# Editing a minibinder against a HicB family antitoxin

The target is a HicB family antitoxin from a type II toxin-antitoxin system of Companilactobacillus sp., and the sequence used may cover only one domain of it. The site spans several strands, a neighbouring helix and the loops around them.

Target sequence: MSANLNVKREHNLLIYPIIISKFTDDGEYFVATSPNIPGMVTQGDTMADAAYWSIDAISTMIEDEDYPKPVDPSNWELNDNQIIVYVPVDMSKWIQNNSHLVNETITIPEYINALAIENGIDVSQIATQALIKELGLE

Starting binder, a helical minibinder of 84 residues: SRQEEIVEALSDLIEELIEEYEDSDDKIRRALQKRLKIFQSLAAGGEPGPQVLKPMAESLKEYASEEQKEILEEILEEIEEMIQ

Predicted complex (target, then binder):
């Protein structure tokens, strides 16, 4: 049986509305926030940067809870310096890249281990890639 | 710089709050840890502007003691001076 890391797989690619606000009080910069995700805030030198860094900020805020439903932002009141941007977030990829590392002990043939060392092979990286493929998390 | 001092003060406060909630509701501790991660990422990317510092500081009020709220209000006053 495959491990059950695929709970909520149908909800792991999400899209959230955010507000990007342009400011000039410390040079020009852009701030991303979202009423949909209280506490999410990030900054970028461009609108694109702010939207891009919002992916990590959103993922950080929601990674350990039931994912909030995207709300309809049509009734959000915006100032002249603000726009709404929709940000896609891949939580499966986020979890893979940001999980806490654990140590596992494996038993492999001695000659294979010796060859891996001789060729500079990172056994942990290989094992991780193989497990990701077997679990269908590519 | 003035932003660097505020970043350090907010970082110290968040770490203090995490420690104070270490034995409490896991949900509050996790919320504070998330804010610390976001704040550290902002600081690593450059000098955060006052319009980012403001919502970060305000988000800590609900976890803060009365003494910590006074610190936050002093920080918020300084941030507002940079905005005007």

All structures and binding effects described here were computed with a model rather than measured.

At the start, binder helix 2 lay against the target's helix: K34, K37 and I38 rested on target T60 or M61, while R30 and the two lysines formed salt bridges with the acidic target loop E63–E65. Binder L42 sat on the target's strand residues T42 and Q43. After a short loop, binder helix 3 met target F23, Y29, V31 and V41, along with the acidic pair D25 and D26. Each variant was made from the best design so far, called the parent sequence, and compared with it.

## The strand surface and the binder's periphery

L42V/P48A/M56W was predicted to bind about as well as the starting design, which remained the parent sequence. The smaller valine still lay against target T42 and Q43, and binder position 48 stayed at the margin. W56 lost methionine's contact with target V41, so a larger side chain did not bring a larger interface.

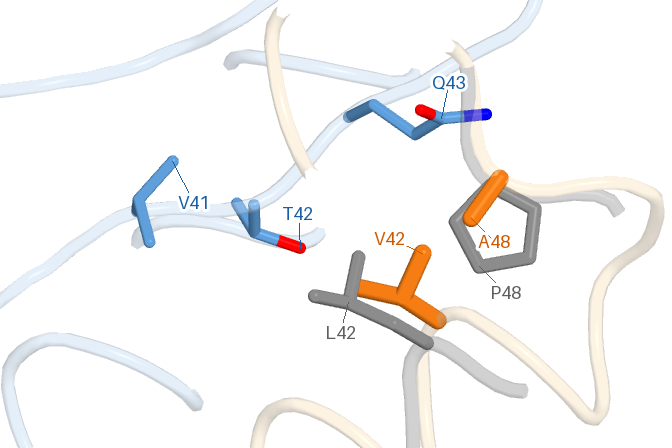
Binder edits L42V and P48A are shown near target V41, T42 and Q43, with old side chains in gray, new ones in orange and target residues in blue. The close-ups each come from a single predicted structure, whose polar contacts are dashed; some don't hold up in repeat predictions, and the text doesn't count them.

With Q33E/I79V/M82L, computed binding was essentially unchanged, and the edits were dropped. Binder positions 33 and 79 had no lasting contact with the target before or after, and L82 gave up only a faint touch on target D25.

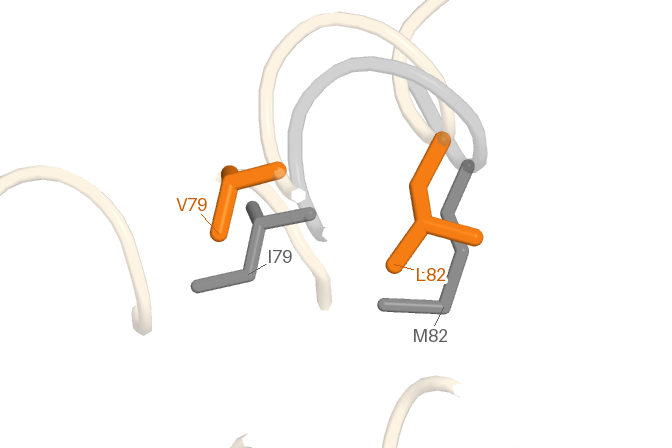
Binder edits M82L and I79V are shown, with no target residue close enough to draw.

## The two acidic loops and the surface between them

E47R/M56I was predicted to bind better and became the parent sequence. In the binder's loop, E47 had held a negative charge near target D26. Arginine reversed that charge and formed a salt bridge with D26, and the residue also gained a backbone hydrogen bond to target Q43. I56 covered target V41 as methionine had. The charge reversal seemed the likelier source of the gain, although the edits were not separated.

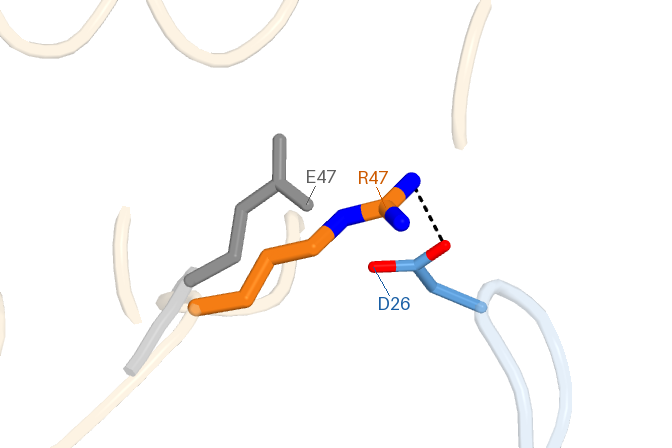
Binder edit E47R is shown beside target D26.

K34Q/K37N/I38P was predicted to bind far worse and was discarded. Replacing the binder's lysines removed salt bridges to target E65 and E63, and P38 lost isoleucine's hold on target V41, A57 and T60. The binder shifted, with Q34 now hydrogen bonding to the backbone of target V41. Proline lacks the backbone NH that a helix needs, so distortion of helix 2 may have compounded the loss of charge.

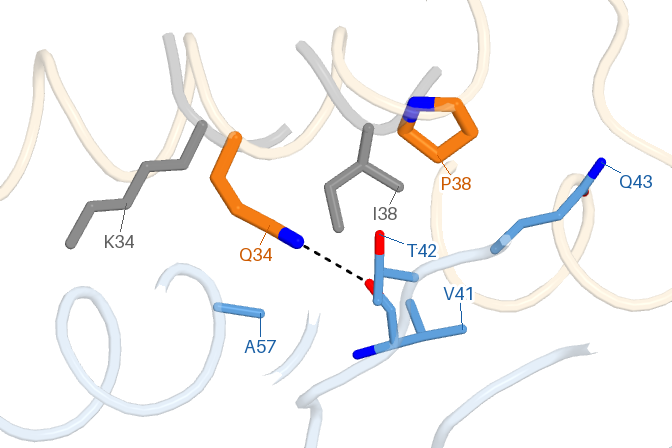
Binder edits K34Q and I38P are shown with target V41, T42, Q43 and A57, the parent superimposed on the variant's pose.

Computed binding went down with R47E/Q51E, so the parent sequence stood. Returning binder position 47 to glutamate removed its links to target D26 and Q43. E51 still lay against target F23 and Y29, but where glutamine had hydrogen bonded to target D25, like charges now faced each other. Both edits put acid beside an acidic loop, making repulsion a plausible cause.

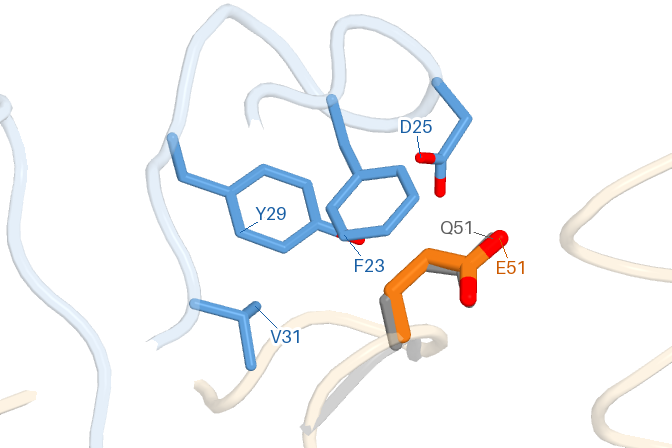
Binder edit Q51E is shown among target F23, D25, Y29 and V31.

## Binder helix 2 and the target's central surface

S41T/G45R was predicted to strengthen binding, and both edits were carried forward. Neither binder position had been in regular contact with the target. T41 only grazed target D56, but R45 hydrogen bonded to target T42 and lay against W53. Arginine suits such mixed surroundings because its long chain and flat, charged tip can rest on an aromatic ring while donating hydrogen bonds. These new contacts suggested that R45 contributed more than T41.

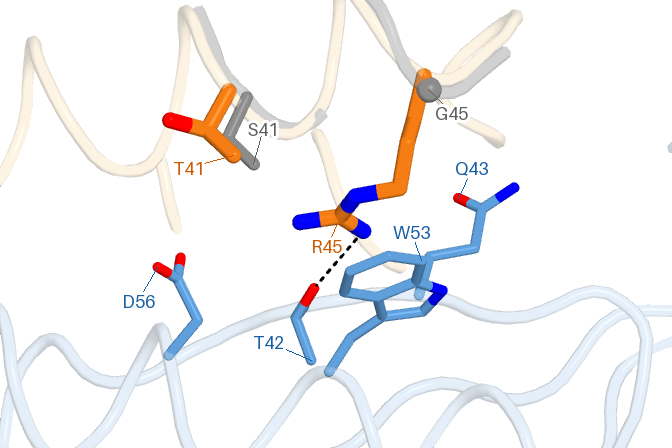
Binder edits G45R and S41T are shown with target T42, Q43, W53 and D56.

I38S/L42T/R47N left computed binding about level and was not kept. Binder S38 hardly reached the target patch of V41, A57, T60 and M61 that isoleucine had covered, and N47 lost the salt bridge to target D26. In exchange, the binder's new threonine hydrogen bonded to target T42, and binder R35 settled on target M61. These gains may have offset the losses, but the contacts did not fully explain such tolerance.

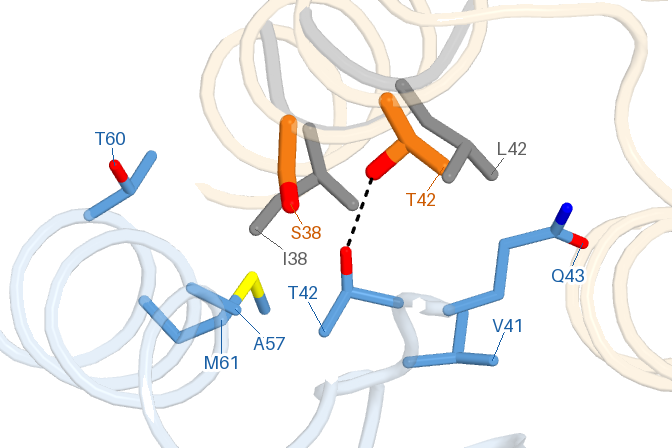
Binder edits I38S and L42T are shown against target V41, T42, Q43, A57, T60 and M61.

V52N/I83R was predicted to weaken binding and was set aside. In helix 3, binder N52 stayed on target V31 and V41 and added a hydrogen bond to Q43, while binder R47 lost its backbone bond to that same residue. Position 83 remained peripheral. A polar amide gives up water when pressed against valines, a cost that the new bond may not have repaid.

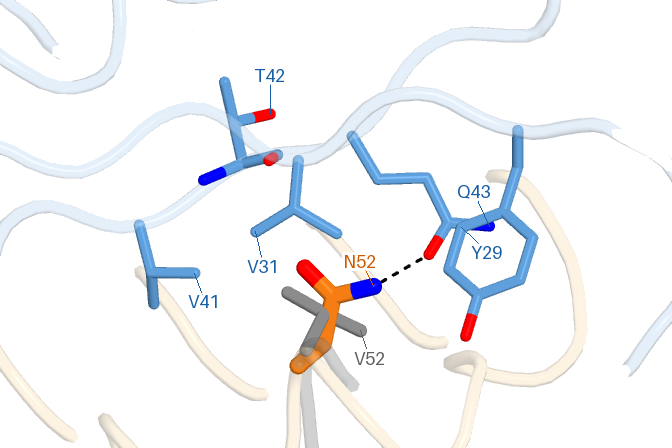
Binder edit V52N is shown with target Y29, V31, V41, T42 and Q43.

R35A/L42I made no appreciable difference to computed binding, and the parent sequence was retained. Binder R35 had only skimmed target P38, G39 and M61, so alanine removed little. I42 kept the contact with target T42 but not Q43. As with valine and threonine, a compact replacement for leucine appeared to be tolerated.

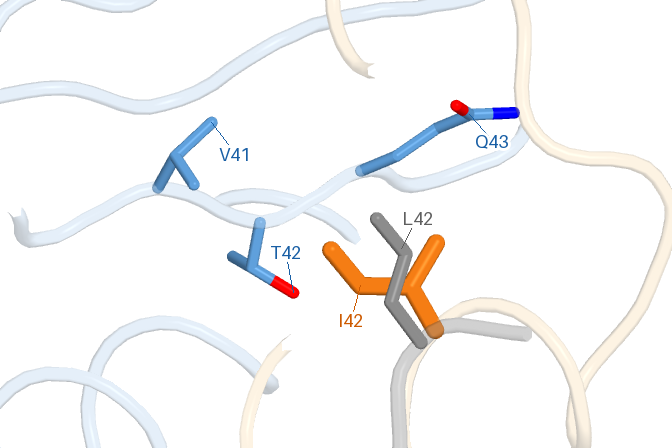
Binder edit L42I is shown beside target V41, T42 and Q43.

For I38V/R45L, computed binding fell sharply, and neither edit was kept. Binder V38 no longer reached target A57. L45 still touched target W53 but could not hydrogen bond to target T42. Since an earlier variant had tolerated serine at position 38, the replacement of arginine was the stronger suspect.

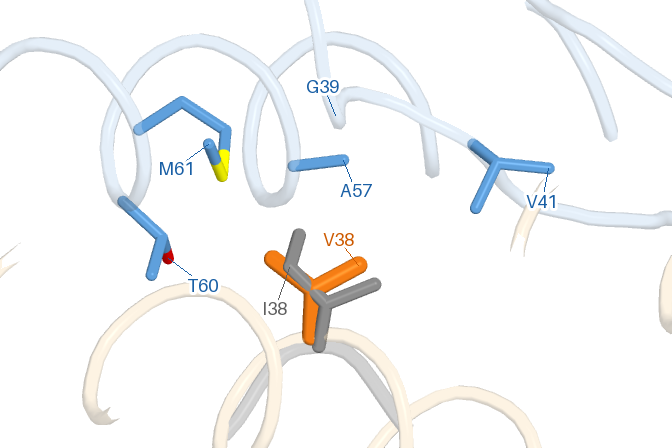
Binder edit I38V is shown with target G39, V41, A57, T60 and M61.

R35T/L42K/I83A was predicted to bind much worse and was rejected. Binder K42 lost leucine's close fit on target T42 and Q43 without finding a salt bridge, and I38 lost contact with target A57. T35 made no lasting contact, while A83 rested on target D25. An unpaired charge in the middle of the interface may have been responsible, suggesting that a positive side chain needs a suitable partner even on an acidic site.

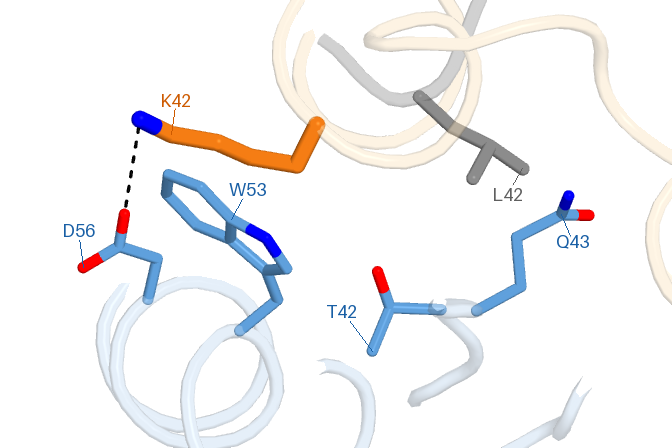
Binder edit L42K is shown near target T42, Q43, W53 and D56.

## Both flanks of the interface

R30H/K34R/V52Y lowered computed binding and went no further. Binder H30 lost a marginal contact. R34 preserved the salt bridge to target E65 but lost contact with T60 and the backbone of E63. On the other flank, binder Y52 left target V31 and V41 and touched only Q43, while R47 lost its links to target D26 and Q43. The ring may have been too large for valine's space, though R34 could have shared the cost.

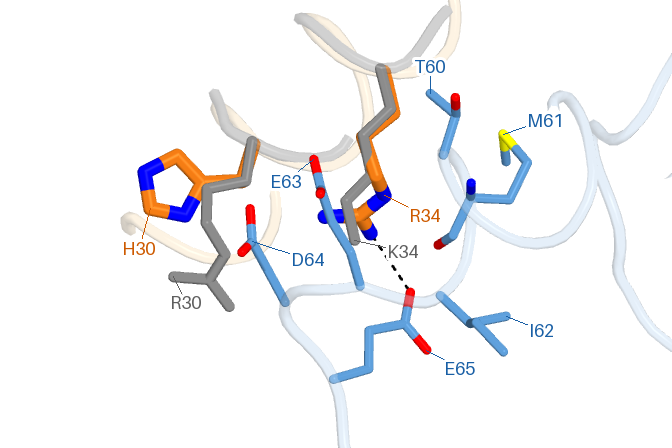
Binder edits K34R and R30H are shown along target residues T60 to E65.

L42Y/R45L was predicted to weaken binding greatly, leaving the parent sequence in place. Binder Y42 gained hydrogen bonds to target T42 and the backbone of Q43, but L45 retained none of arginine's contacts with target T42 and W53. The large drop in both L45 variants pointed toward position 45, without clearing the bulky tyrosine.

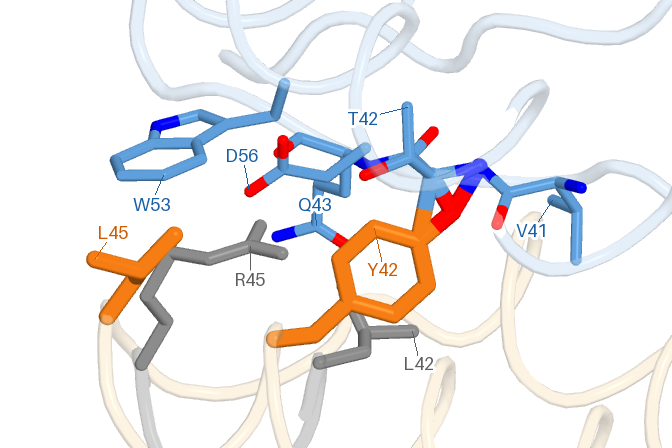
Binder edits L42Y and R45L are shown with target V41, T42, Q43, W53 and D56.

Computed binding held roughly steady with R30K/T41S/I56L, which was not adopted. Binder positions 30 and 41 remained at the fringe, and L56 lost contact with target V41. Because this variant undid S41T at no evident cost, it supported the inference that R45 had supplied most of that earlier gain.

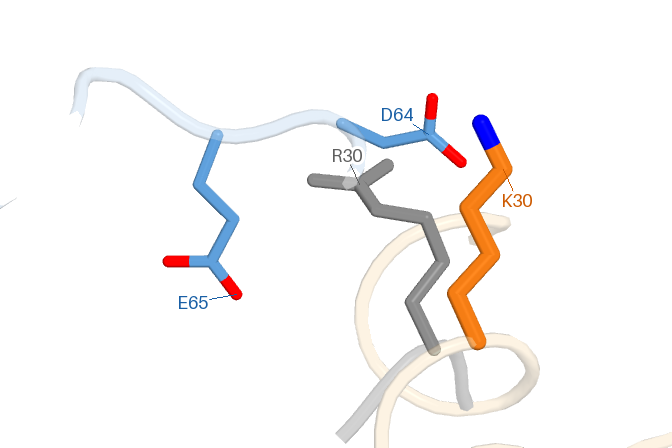
Binder edit R30K is shown near target D64 and E65.

R45I/G49V brought a steep fall in computed binding and was dropped. Like leucine, binder I45 lost the hydrogen bond to target T42, although it still touched W53. V49 kept glycine's backbone bond to target Q43 and added contact with Y29, while binder Q51 lost its hydrogen bond to target D25. Valine might have strained the loop, but the result again suggested that a purely hydrophobic side chain could not stand in for R45.

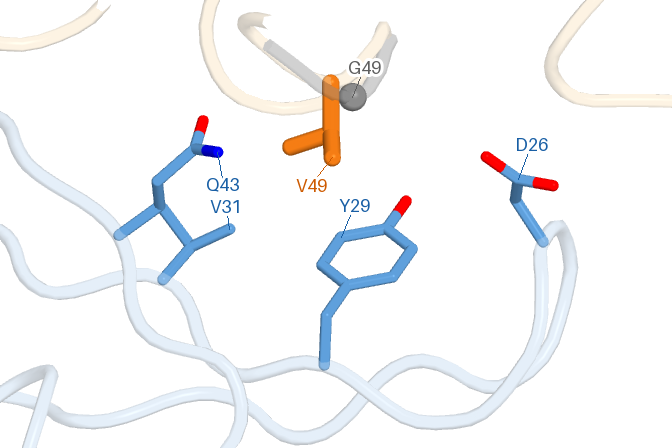
Binder edit G49V is shown with target D26, Y29, V31 and Q43.

K34Y/K37N was predicted to bind far worse, and the binder kept its lysines. Y34 lay on target T60 and M61 and hydrogen bonded to the backbone of A57, but the salt bridges to target E65 and E63 disappeared. N37 lost touch with the target, and binder I38 lost most of its packing. Here a large drop came without a proline, suggesting that the lysines mattered, though their separate contributions remained unknown.

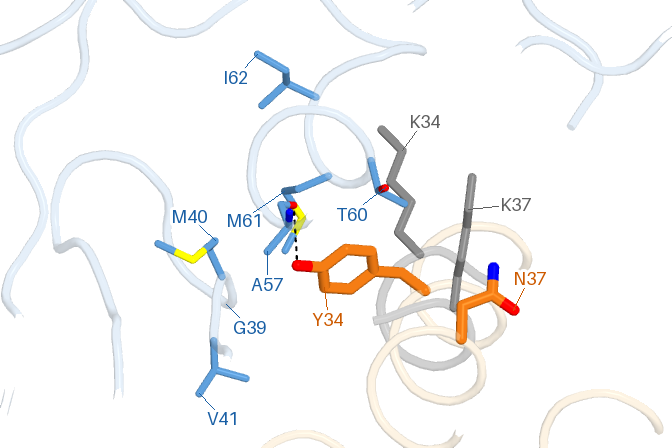
Binder edits K34Y and K37N are shown with target G39, M40, V41, A57, T60, M61 and I62.

## The binder's loop and helix 3

R30N/G49D was predicted to bind much like the parent sequence and was not retained. Binder N30 stayed peripheral. D49 brought a negative charge close to target D26, but it also rested on target Y29 and added a hydrogen bond to Q43. Repulsion and new contacts may have cancelled out, and the loop evidently had room for a side chain here.

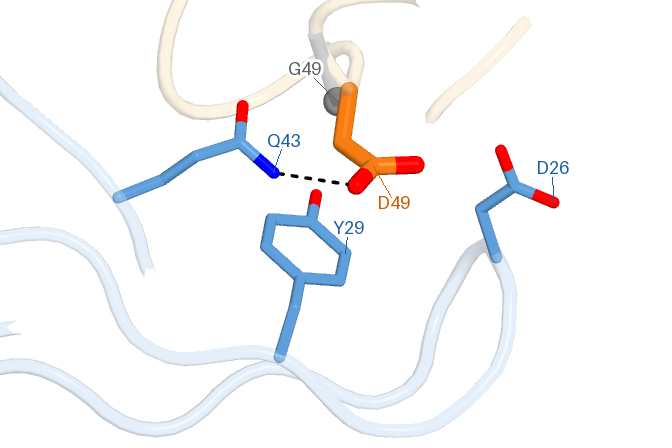
Binder edit G49D is shown beside target D26, Y29 and Q43.

R30Y/P50F had little effect on computed binding, so the parent sequence stayed. Binder Y30 made no lasting contact. F50 traded proline's contact with target D26 for a backbone hydrogen bond to Y29, possibly because replacing proline freed a backbone NH. Neither new ring found a target surface to rest on.

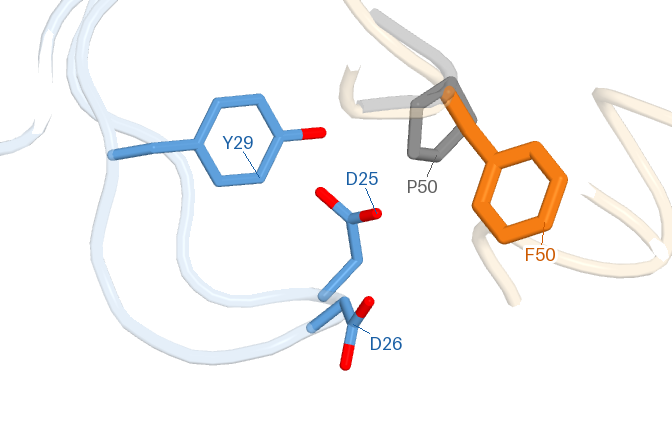
Binder edit P50F is shown with target D25, D26 and Y29.

With G49K/P55T/K61M, computed binding went up, and the variant became the parent sequence. Binder K49 kept the backbone bond to target Q43, laid its chain against Y29 and Q43, and engaged D26 through a salt bridge and a hydrogen bond to that residue's backbone. Lysine thus offered packing together with the complementary charge that aspartate had lacked. Binder T55 also moved onto target V41, while M61 stayed off the interface. K49 was the most apparent explanation, but it was not tested alone.

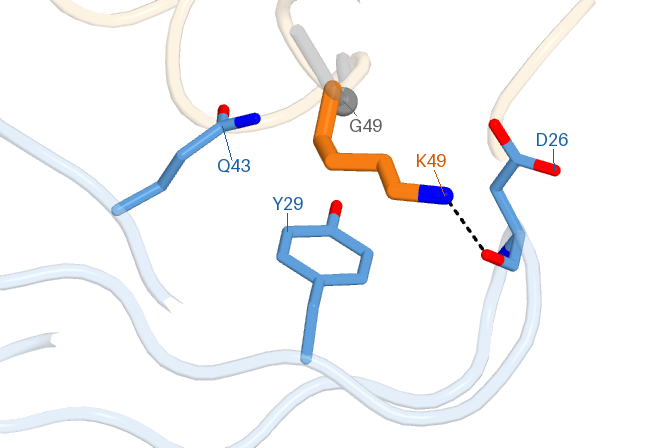
Binder edit G49K is shown with target D26, Y29 and Q43.

## What this target wants from a binder

The best design overall carried S41T/G45R/E47R/G49K/P55T/M56I/K61M and was predicted to bind far better than the starting design.

Final binder: SRQEEIVEALSDLIEELIEEYEDSDDKIRRALQKRLKIFQTLAARGRPKPQVLKTIAESLMEYASEEQKEILEEILEEIEEMIQ

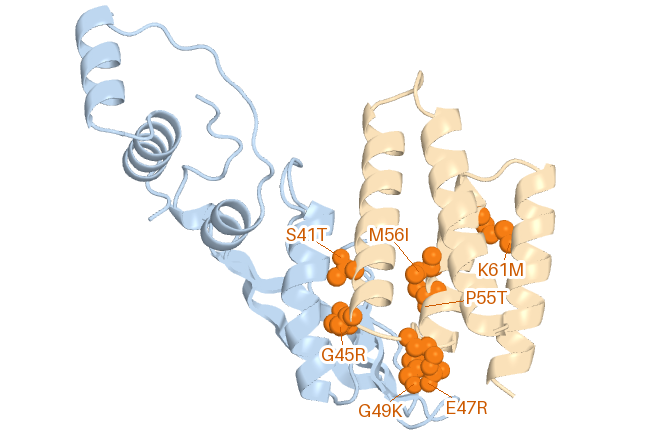
The whole final complex is shown with the target in pale blue, the binder in pale orange and side chains that differ from the start as orange spheres.

The predictions favored long, positive side chains at both acidic ends of the site. Binder K34 and K37 faced target T60–E65, while R47 and K49 paired with target D26, and neutral Q51 hydrogen bonded to D25. Between the ends, they favored R45, which combined packing on target W53 with hydrogen bonds to T42 and Q43.

For the remaining surface, the predictions favored compact, uncharged residues: V52 on target V31 and V41, and leucine or something similarly modest at binder position 42. I38 covered the patch around target A57 and M61, though one variant tolerated serine there. Binder positions 30, 41 and 56 appeared permissive.

Computed binding was lower in variants that replaced both helix 2 lysines, made position 45 aliphatic, put acids at both 47 and 51, or placed proline at 38, lysine or tyrosine at 42, or asparagine or tyrosine at 52. Because edits came in groups, these are patterns to avoid rather than established effects of single residues.